# Antibody Fv swaps against peptidyl-tRNA hydrolase

The target was peptidyl-tRNA hydrolase, with the sequence: MYKQVIVVRTDLGMSSGKIAAQVAHASIQAWKNSRDTARKTWEREGSKKVVLGIGSEEMLLAVHEKAKKAHLPAALVKDAGATEVAPGTLTCVAIGPAAEEDVDKITRHLPLLD

Starting Fv, numbered sequentially along each chain: VH: QVQLQQSRAELARPGASVKMSCKASGYTDTNDHTQWVKQRPGQALEWIGYIDIDTGINKNNQKFKDKATLTADKSSSTAYMQLSSLTSDDSAVYYCARRYGLNAYWGQGTTLTVSS VL: DIVLTQSPAILSVTPGDSVSLSCRASQSVYKNLHWYQQRSHESPRLLITYASKRASGIPSRFSGNGSGTDFTLNINSVETEDFGMYFCQQSKNGTATFGGGTKLEIK

In silico complex, binder last:
Amino acid sequence: MYKQVIVVRTDLGMSSGKIAAQVAHASIQAWKNSRDTARKTWEREGSKKVVLGIGSEEMLLAVHEKAKKAHLPAALVKDAGATEVAPGTLTCVAIGPAAEEDVDKITRHLPLLD
Amino acid sequence: QVQLQQSRAELARPGASVKMSCKASGYTDTNDHTQWVKQRPGQALEWIGYIDIDTGINKNNQKFKDKATLTADKSSSTAYMQLSSLTSDDSAVYYCARRYGLNAYWGQGTTLTVSS
Amino acid sequence: DIVLTQSPAILSVTPGDSVSLSCRASQSVYKNLHWYQQRSHESPRLLITYASKRASGIPSRFSGNGSGTDFTLNINSVETEDFGMYFCQQSKNGTATFGGGTKLEIK
């Protein structure tokens, strides 16, 4: 099974609408960074997405580095300066689409976003 | 289940340094963040800092920047904390902890006694 | 710096009573507030994470609520094993500040 995981900063006070926009942006960017075979497999299986929370910029960066080291498709998202957070703020990381086992090794310790 | 094993109790003199360890066992291949916490007798918990064992990314409480140095050994899944220039105020129990999902795992604590 | 203020400092109750413990943050921590129990001579034990989510194996008599600056831990029908210290902890921006604690003791 293939999935995509989006890890979102919970310490920024983003509204649900802002979170949704950041997640959507991250999802597209990680998809663009993936192989065509992974995209097609993920889409055929229903494009499973999981959204998780993380408590700091430093922890978010560590997740992104682990995804890159594992050669997984990933995208680190900066906010362009919308009203809720300062310009250039790192808000989320998307990982995948990739095999669930590979993504889980990096993200399974993180809780679902509330 | 993750288990955190901390090193033995330490007795030290003022001005010395000690190095404590926290080794993780069980299934922990993706969870490398280890927190360090101080608790003096009858007092609240005080955060020292954390380290990601795999990447070396860390953050500390400013209060402890000249007191505590966090290091790690990835191959053994072990975090280390060195306390320097010890004083009697450093006498405490020191805990390590890790989060996993909605859970937290705590070591048994290492007691440090600093006496002249 | 974020300061967490817990009240009351001591709460004396009879088993079977229901109680609420308060934690107030000096600035918003959103939902990044966690509750720990520490029994005498034991390591801390996570009860509630992210204001309202119970950790695995925590009895349903424990619940949490709040966001921003004001948070509550509820214990419905206190049992004898519940006596001990309770700490709140914030995790905003990767920091970990603890409150001073509430001692739950038998009346």

All complexes described here were modeled, and the binding outcomes drawn from them are predictions rather than measurements.

## The CDR-H1 and CDR-L1 loops

Trial 1 made the heavy-chain swap Asp29→Phe in CDR-H1, where the aspartate only grazed target Lys105. The swap was predicted to impair binding severely, so the starting design remained the incumbent. The variant could not be placed on the target with confidence. So faint a contact hardly explained the loss, although a bulky ring may have disturbed the loop.

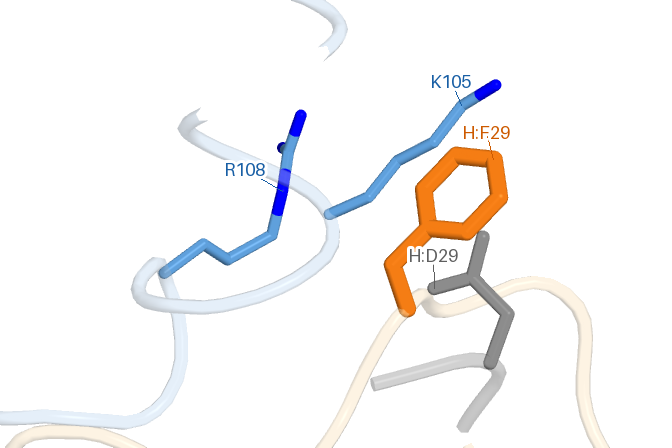
Heavy-chain Asp29→Phe laid onto the earlier pose near target Lys105 and Arg108, with the old side chain gray, the new one orange and target residues blue. Here and below, any dashes link polar atoms that lie close in one sampled model; the text goes by what most predictions agree on, which may be fewer bonds.

Trial 2 introduced heavy-chain Asp32→Thr in the same loop, replacing a residue in marginal contact with target Lys66. The variant was far inferior by the score and was dropped. Its pose was uncertain, but a negative charge near the lysine may have mattered more than the light contact suggested.

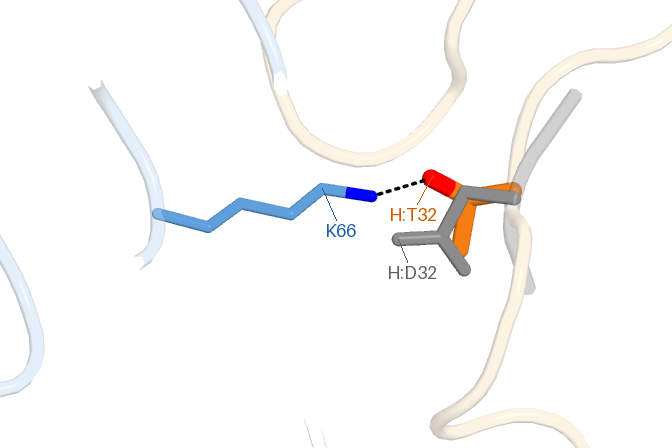
Heavy-chain Asp32→Thr with target Lys66.

In CDR-L1, light-chain Tyr30 lay against target Asp11, Leu12 and Gly13, and trial 3 tested Tyr30→Thr. This was expected to reduce affinity sharply and was not kept. No reliable complex emerged. A short, branched side chain probably could not cover the stretch of target loop that the ring had covered.

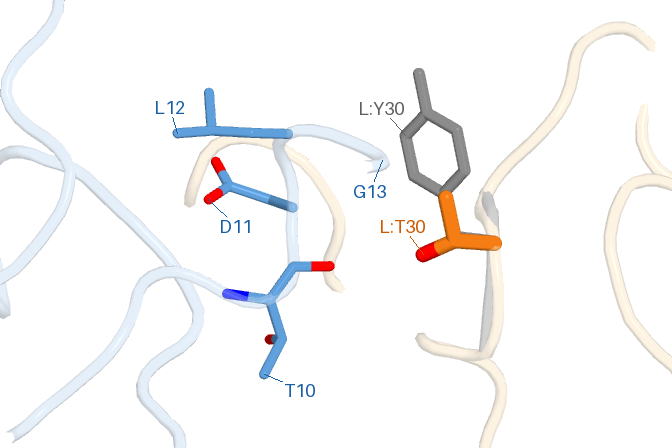
Light-chain Tyr30→Thr laid onto the earlier pose, with target Thr10, Asp11, Leu12 and Gly13.

Trial 4 applied light-chain Lys31→His to the next residue, which just brushed target Asp114. The swap was predicted to be highly damaging, and the incumbent stood. The binding mode was left in doubt. Histidine is shorter and mostly neutral, so it may have weakened an attraction to the aspartate, though the original contact was slight for such an effect.

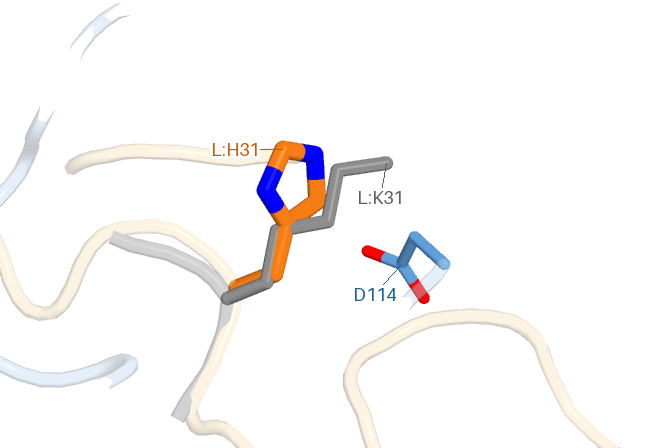
Light-chain Lys31→His with target Asp114.

Light-chain Asn32 formed hydrogen bonds with both the backbone and the side chain of target Thr10 before trial 5 made the swap Asn32→Lys. Binding was predicted to be greatly impaired, and the asparagine was retained. The model gave no trustworthy pose. Lysine was presumably too long to reproduce the close polar fit of a compact amide.

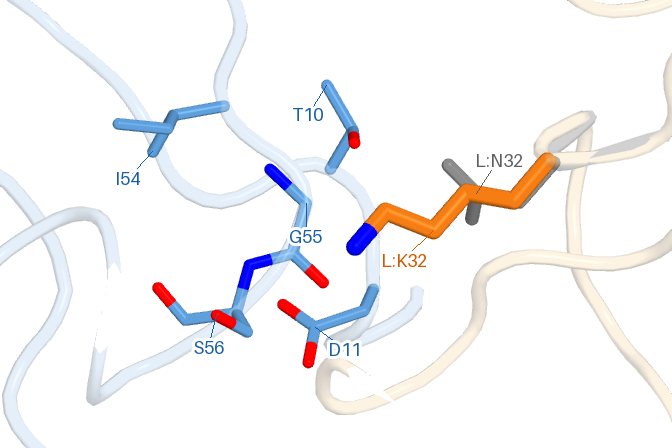
Light-chain Asn32→Lys laid onto the earlier pose, with target Thr10, Asp11, Ile54, Gly55 and Ser56.

Trial 6 removed a hydroxyl from CDR-H1 through heavy-chain Tyr27→Phe, at a residue with no consistent target contact. By the score, the variant was inferior to the incumbent and was set aside. It could not be positioned reliably, and the contacts offered no explanation.

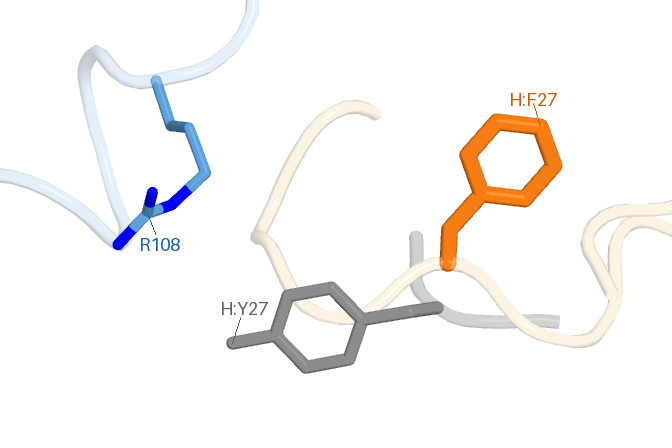
Heavy-chain Tyr27→Phe with target Arg108.

## The CDR-L3 and CDR-L2 loops

Trial 7 tested light-chain Gly94→Ala in CDR-L3, where the glycine shared a backbone-to-backbone hydrogen bond with target Gly55. A large reduction in affinity was expected, so glycine stayed. The variant had no dependable pose. Where two backbones approach closely, even a methyl group may crowd the partner or restrict a conformation that glycine adopts easily.

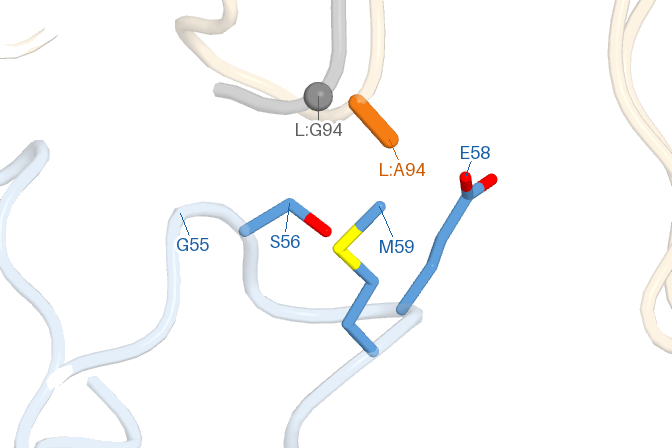
Light-chain Gly94→Ala with target Gly55, Ser56, Glu58 and Met59.

The ring of light-chain Tyr50, in CDR-L2, rested on target Pro111. Trial 8 replaced it through Tyr50→Ser, which was predicted to be very damaging and was discarded. The placement of the Fv became uncertain. Serine kept a hydroxyl but probably lacked the reach and surface to meet the target from this position.

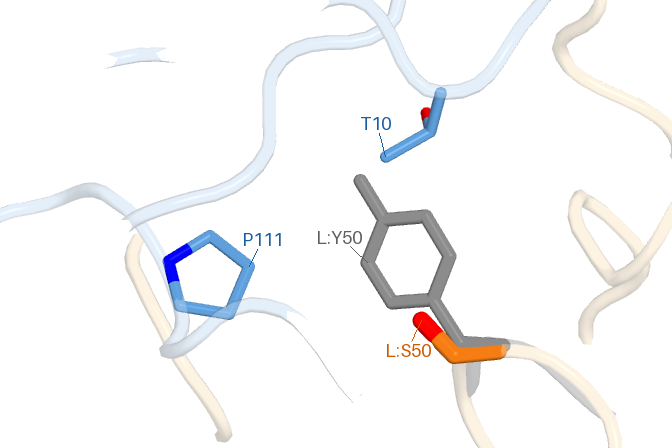
Light-chain Tyr50→Ser laid onto the earlier pose, with target Thr10 and Pro111.

## The heavy-chain loops

Trial 9 made the heavy-chain swap Thr55→Val in CDR-H2, where the threonine leaned on Lys66 in a target helix. The swap was predicted to improve binding, and the variant became the incumbent. Valine kept the contact with target Lys66 and added Ala62 and Glu65. The two side chains have nearly the same shape, so a methyl in place of the hydroxyl probably better suited the alanine and the nonpolar stems of the charged residues.

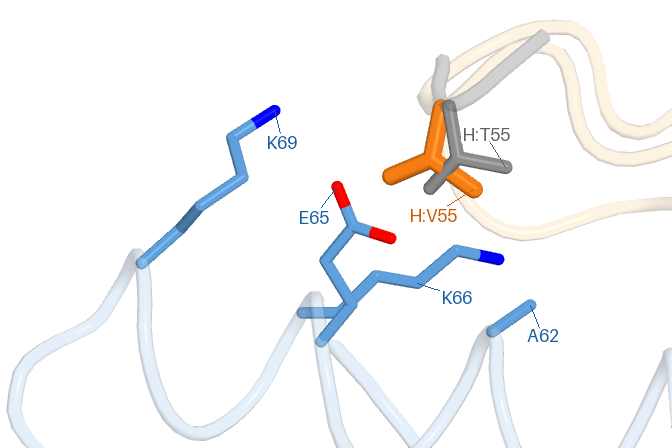
Heavy-chain Thr55→Val with target Ala62, Glu65, Lys66 and Lys69.

On this background, trial 10 introduced heavy-chain Gly101→Lys in CDR-H3. The glycine backbone had been hydrogen-bonded to that of target His109. Lysine was expected to enhance affinity and was carried forward with Val55. The original bond survived, the new side chain donated another to the backbone of target Arg108, and heavy-chain Leu102 came to rest on target Pro111. A long donor able to reach an exposed carbonyl may have secured the loop, despite the positive charge of the arginine.

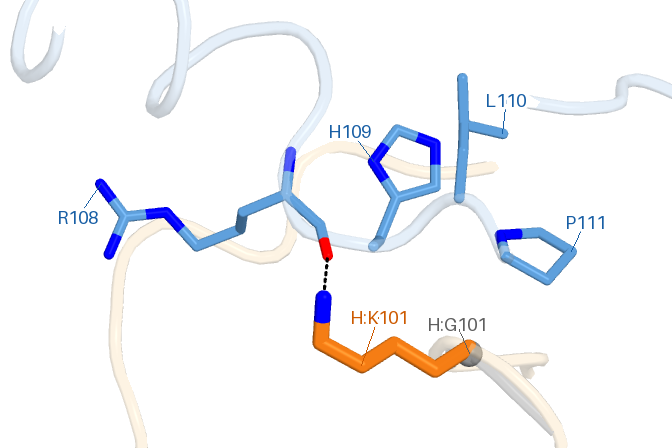
Heavy-chain Gly101→Lys with target Arg108, His109, Leu110 and Pro111.

Trial 11 applied heavy-chain His33→Phe in CDR-H1, where the histidine sat against target Met59. This was predicted to be advantageous and joined Val55 and Lys101 in the incumbent. Phenylalanine contacted both Met59 and Ala62 of the target, a nonpolar patch that likely favored a larger, less polar ring. Heavy-chain Asn31 gained a hydrogen bond to the backbone of target Lys105. Two bonds were lost: that of the light-chain Asn93 backbone with target Asp11, and one that heavy-chain Tyr27 had by then formed with target Arg108.

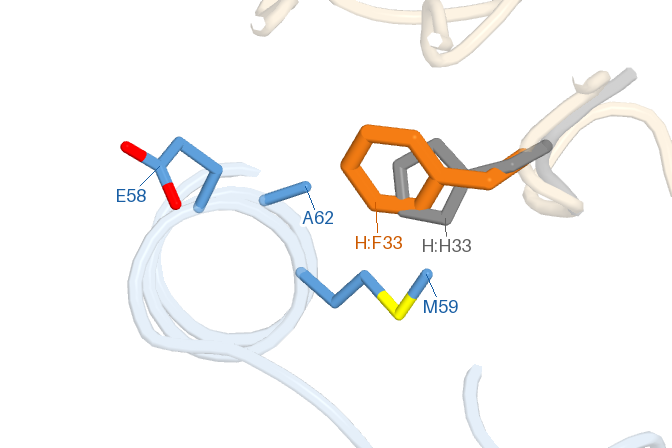
Heavy-chain His33→Phe with target Glu58, Met59 and Ala62.

## The light-chain loops

Trial 12 revisited light-chain position 30 with Tyr30→Phe. In the incumbent, the tyrosine covered target Leu12 and Gly13. The swap was predicted to be tolerated, with essentially no change, and was not adopted. Phenylalanine made the same contacts, and the light-chain Asn93 backbone regained its bond to target Asp11. Taken with the threonine variant, this suggested that the ring mattered and the hydroxyl was dispensable.

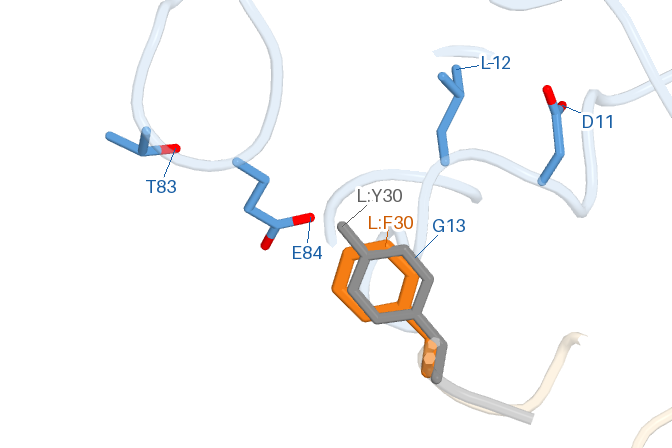
Light-chain Tyr30→Phe with target Asp11, Leu12, Gly13, Thr83 and Glu84.

Light-chain Asn32 still donated a hydrogen bond to the backbone of target Thr10 when trial 13 tested Asn32→Leu. The variant was inferior by the score and was not retained. Leucine lay against target Thr10 and Asp11 but could not supply that bond. CDR-H1 contacts also shifted: heavy-chain Asn31 lost its links to target Lys66 and Lys105, while heavy-chain Asp32 gained a salt bridge to Lys66. Together, the leucine and lysine variants implied that light-chain position 32 needed both compactness and polarity.

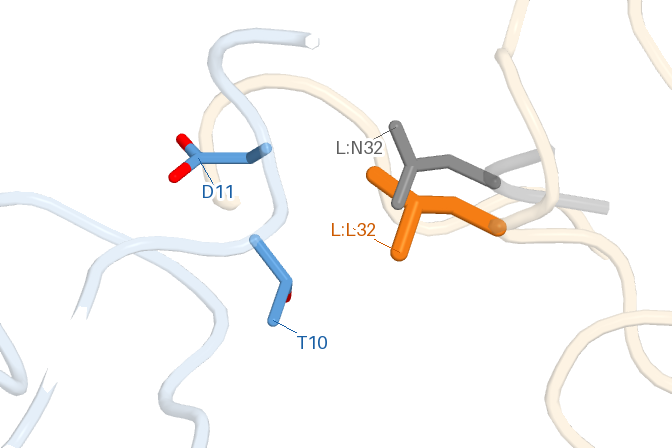
Light-chain Asn32→Leu with target Thr10 and Asp11.

Trial 14 made the light-chain swap Ser91→Gln in CDR-L3, where the serine skimmed target Asp11 and Gly55. Affinity was expected to fall, and the incumbent was unchanged. Glutamine made only glancing contact with target Gly55 and Met59. Light-chain Tyr50 lost its hold on target Thr10 and heavy-chain Asp52 left target Ala62, although other light-chain contacts with Thr10 and Asp11 appeared. The longer side chain may have displaced its neighbors without forming a firm contact itself.

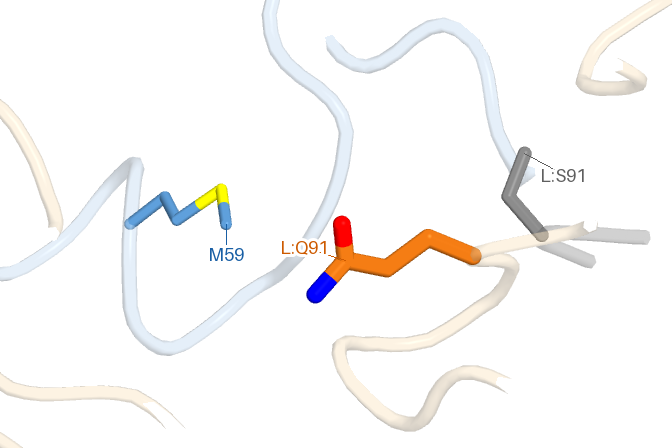
Light-chain Ser91→Gln with target Met59.

Trial 15 introduced light-chain Tyr50→Arg. At this stage the tyrosine touched target Thr10 and was hydrogen-bonded to it. The variant was about level with the incumbent by the score, so tyrosine was kept. Arginine maintained contact with target Thr10, bonded to its backbone and formed a salt bridge with target Asp114, while heavy-chain Leu102 lost target Pro111. These changes may have offset one another. Unlike serine, arginine apparently had the length to stand in for tyrosine.

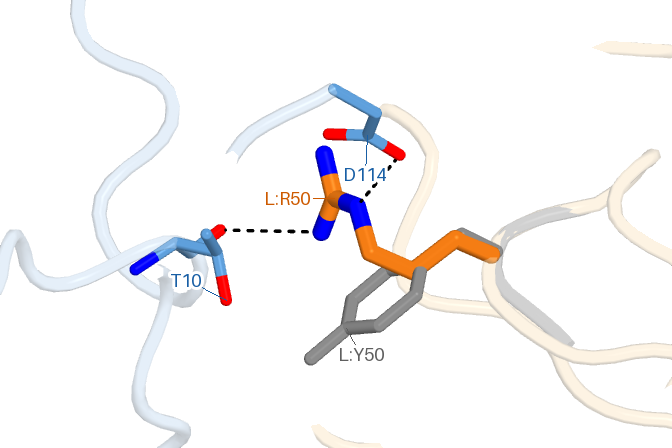
Light-chain Tyr50→Arg with target Thr10 and Asp114.

Trial 16 repeated light-chain Gly94→Ala on the current incumbent, in which the glycine backbone was hydrogen-bonded to target Asp11. The swap was again predicted to impair binding severely and was rejected. Alanine lost that bond and only grazed target Gly55, Ser56 and Met59. Although CDR-L1 gained contacts, heavy-chain Tyr50, Asp52 and Ile57 lost theirs with target Glu58, Ala62 and Leu61, respectively. The added methyl may have shifted the Fv enough to loosen its grip on the helix.

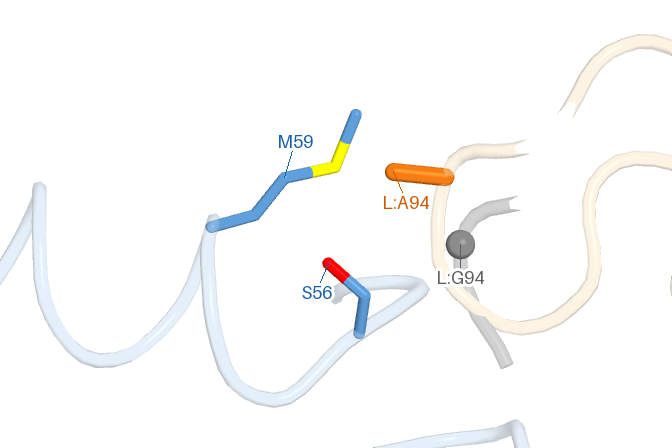
Light-chain Gly94→Ala with target Ser56 and Met59, the old binder laid onto the new pose.

## The CDR-H2 and CDR-L3 loops

Heavy-chain Asp52, in CDR-H2, touched target Ala62 and formed a salt bridge with target Lys66. Trial 17 tested Asp52→Gln, which was expected to reduce affinity greatly and was not carried forward. Glutamine retained only a faint contact with Ala62. Heavy-chain Asp54 took up a salt bridge to Lys66, but heavy-chain Asn31 lost its bond to that lysine and light-chain Tyr50 lost target Thr10. A short, charged side chain seemed to suit the site, though this swap could not separate charge from length.

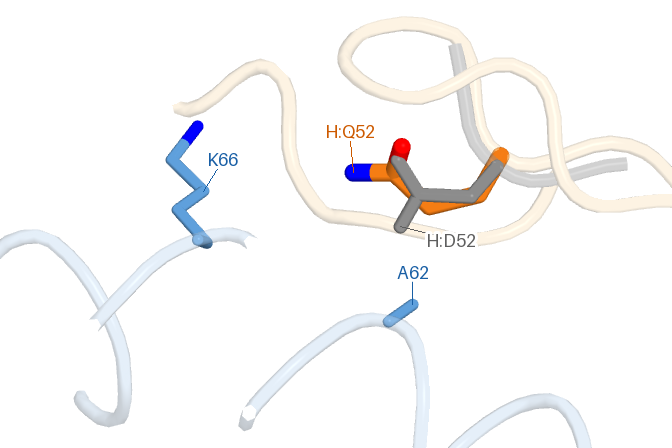
Heavy-chain Asp52→Gln with target Ala62 and Lys66.

Trial 18 applied light-chain Gly94→Ser to the glycine whose backbone bonded with target Asp11. The prediction was for a highly damaging effect, and the incumbent held. Serine gave up the bond and merely brushed target Gly55, Ser56 and Glu58. As with alanine, CDR-L1 gained contacts while CDR-H2 lost them, here with target Ser56, Glu58 and Ala62. Because polar and nonpolar replacements fared alike, the likely difficulty was having any side chain at all.

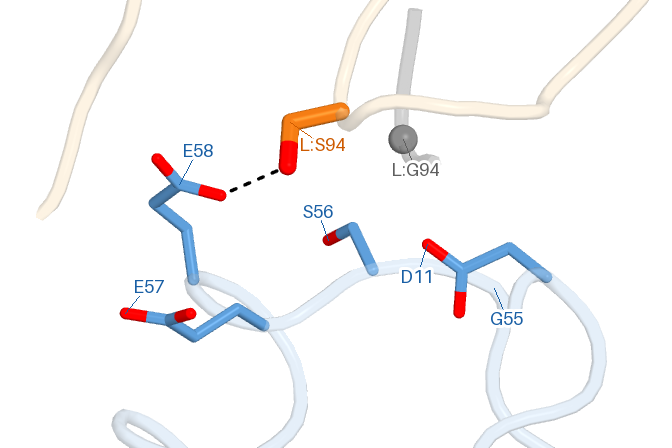
Light-chain Gly94→Ser with target Asp11, Gly55, Ser56, Glu57 and Glu58.

## The whole interface

The best design carried the heavy-chain swaps Thr55→Val, Gly101→Lys and His33→Phe, with the light chain unaltered. It was far superior to the starting design by the score, and its interface was modeled with confidence.

Final Fv: VH: QVQLQQSRAELARPGASVKMSCKASGYTDTNDFTQWVKQRPGQALEWIGYIDIDVGINKNNQKFKDKATLTADKSSSTAYMQLSSLTSDDSAVYYCARRYKLNAYWGQGTTLTVSS VL: DIVLTQSPAILSVTPGDSVSLSCRASQSVYKNLHWYQQRSHESPRLLITYASKRASGIPSRFSGNGSGTDFTLNINSVETEDFGMYFCQQSKNGTATFGGGTKLEIK

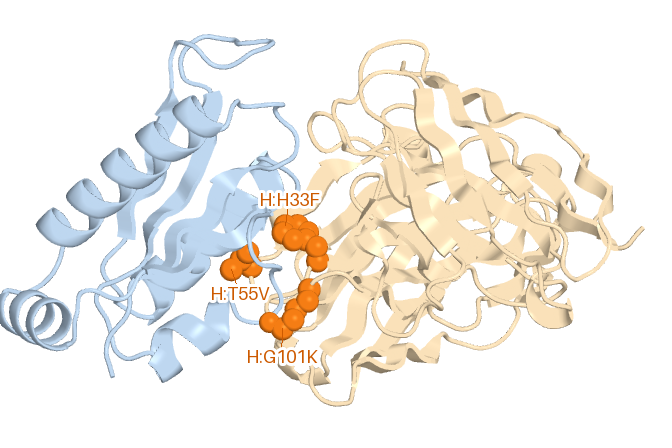
The final complex, with the target pale blue, the binder pale orange and the side chains that differ from the start as orange spheres.

Along the target helix from Glu58 to Lys69, the predictions favored nonpolar packing bordered by acidic residues. Heavy-chain Phe33, Val55 and Ile57 gathered around target Ala62, with Phe33 also covering Met59, while heavy-chain Asp52 and Asp54 paired with target Lys66 and Lys69. At target Arg108 to Pro111, they favored a long hydrogen-bond donor at heavy-chain position 101, flanked by the packing of Tyr100 and Leu102.

For the target loop from Thr10 to Gly13, the predictions favored an aromatic ring at light-chain position 30, a compact amide at 32, a long side chain such as tyrosine or arginine at 50, and glycine at 94. They disfavored shrinking light-chain positions 30 or 50, enlarging light-chain positions 91 or 94, and neutralizing heavy-chain Asp52. They also argued against treating lightly engaged residues as free to change, since the swaps tried at heavy-chain Tyr27, Asp29 and Asp32 and light-chain Lys31 were all predicted to impair binding.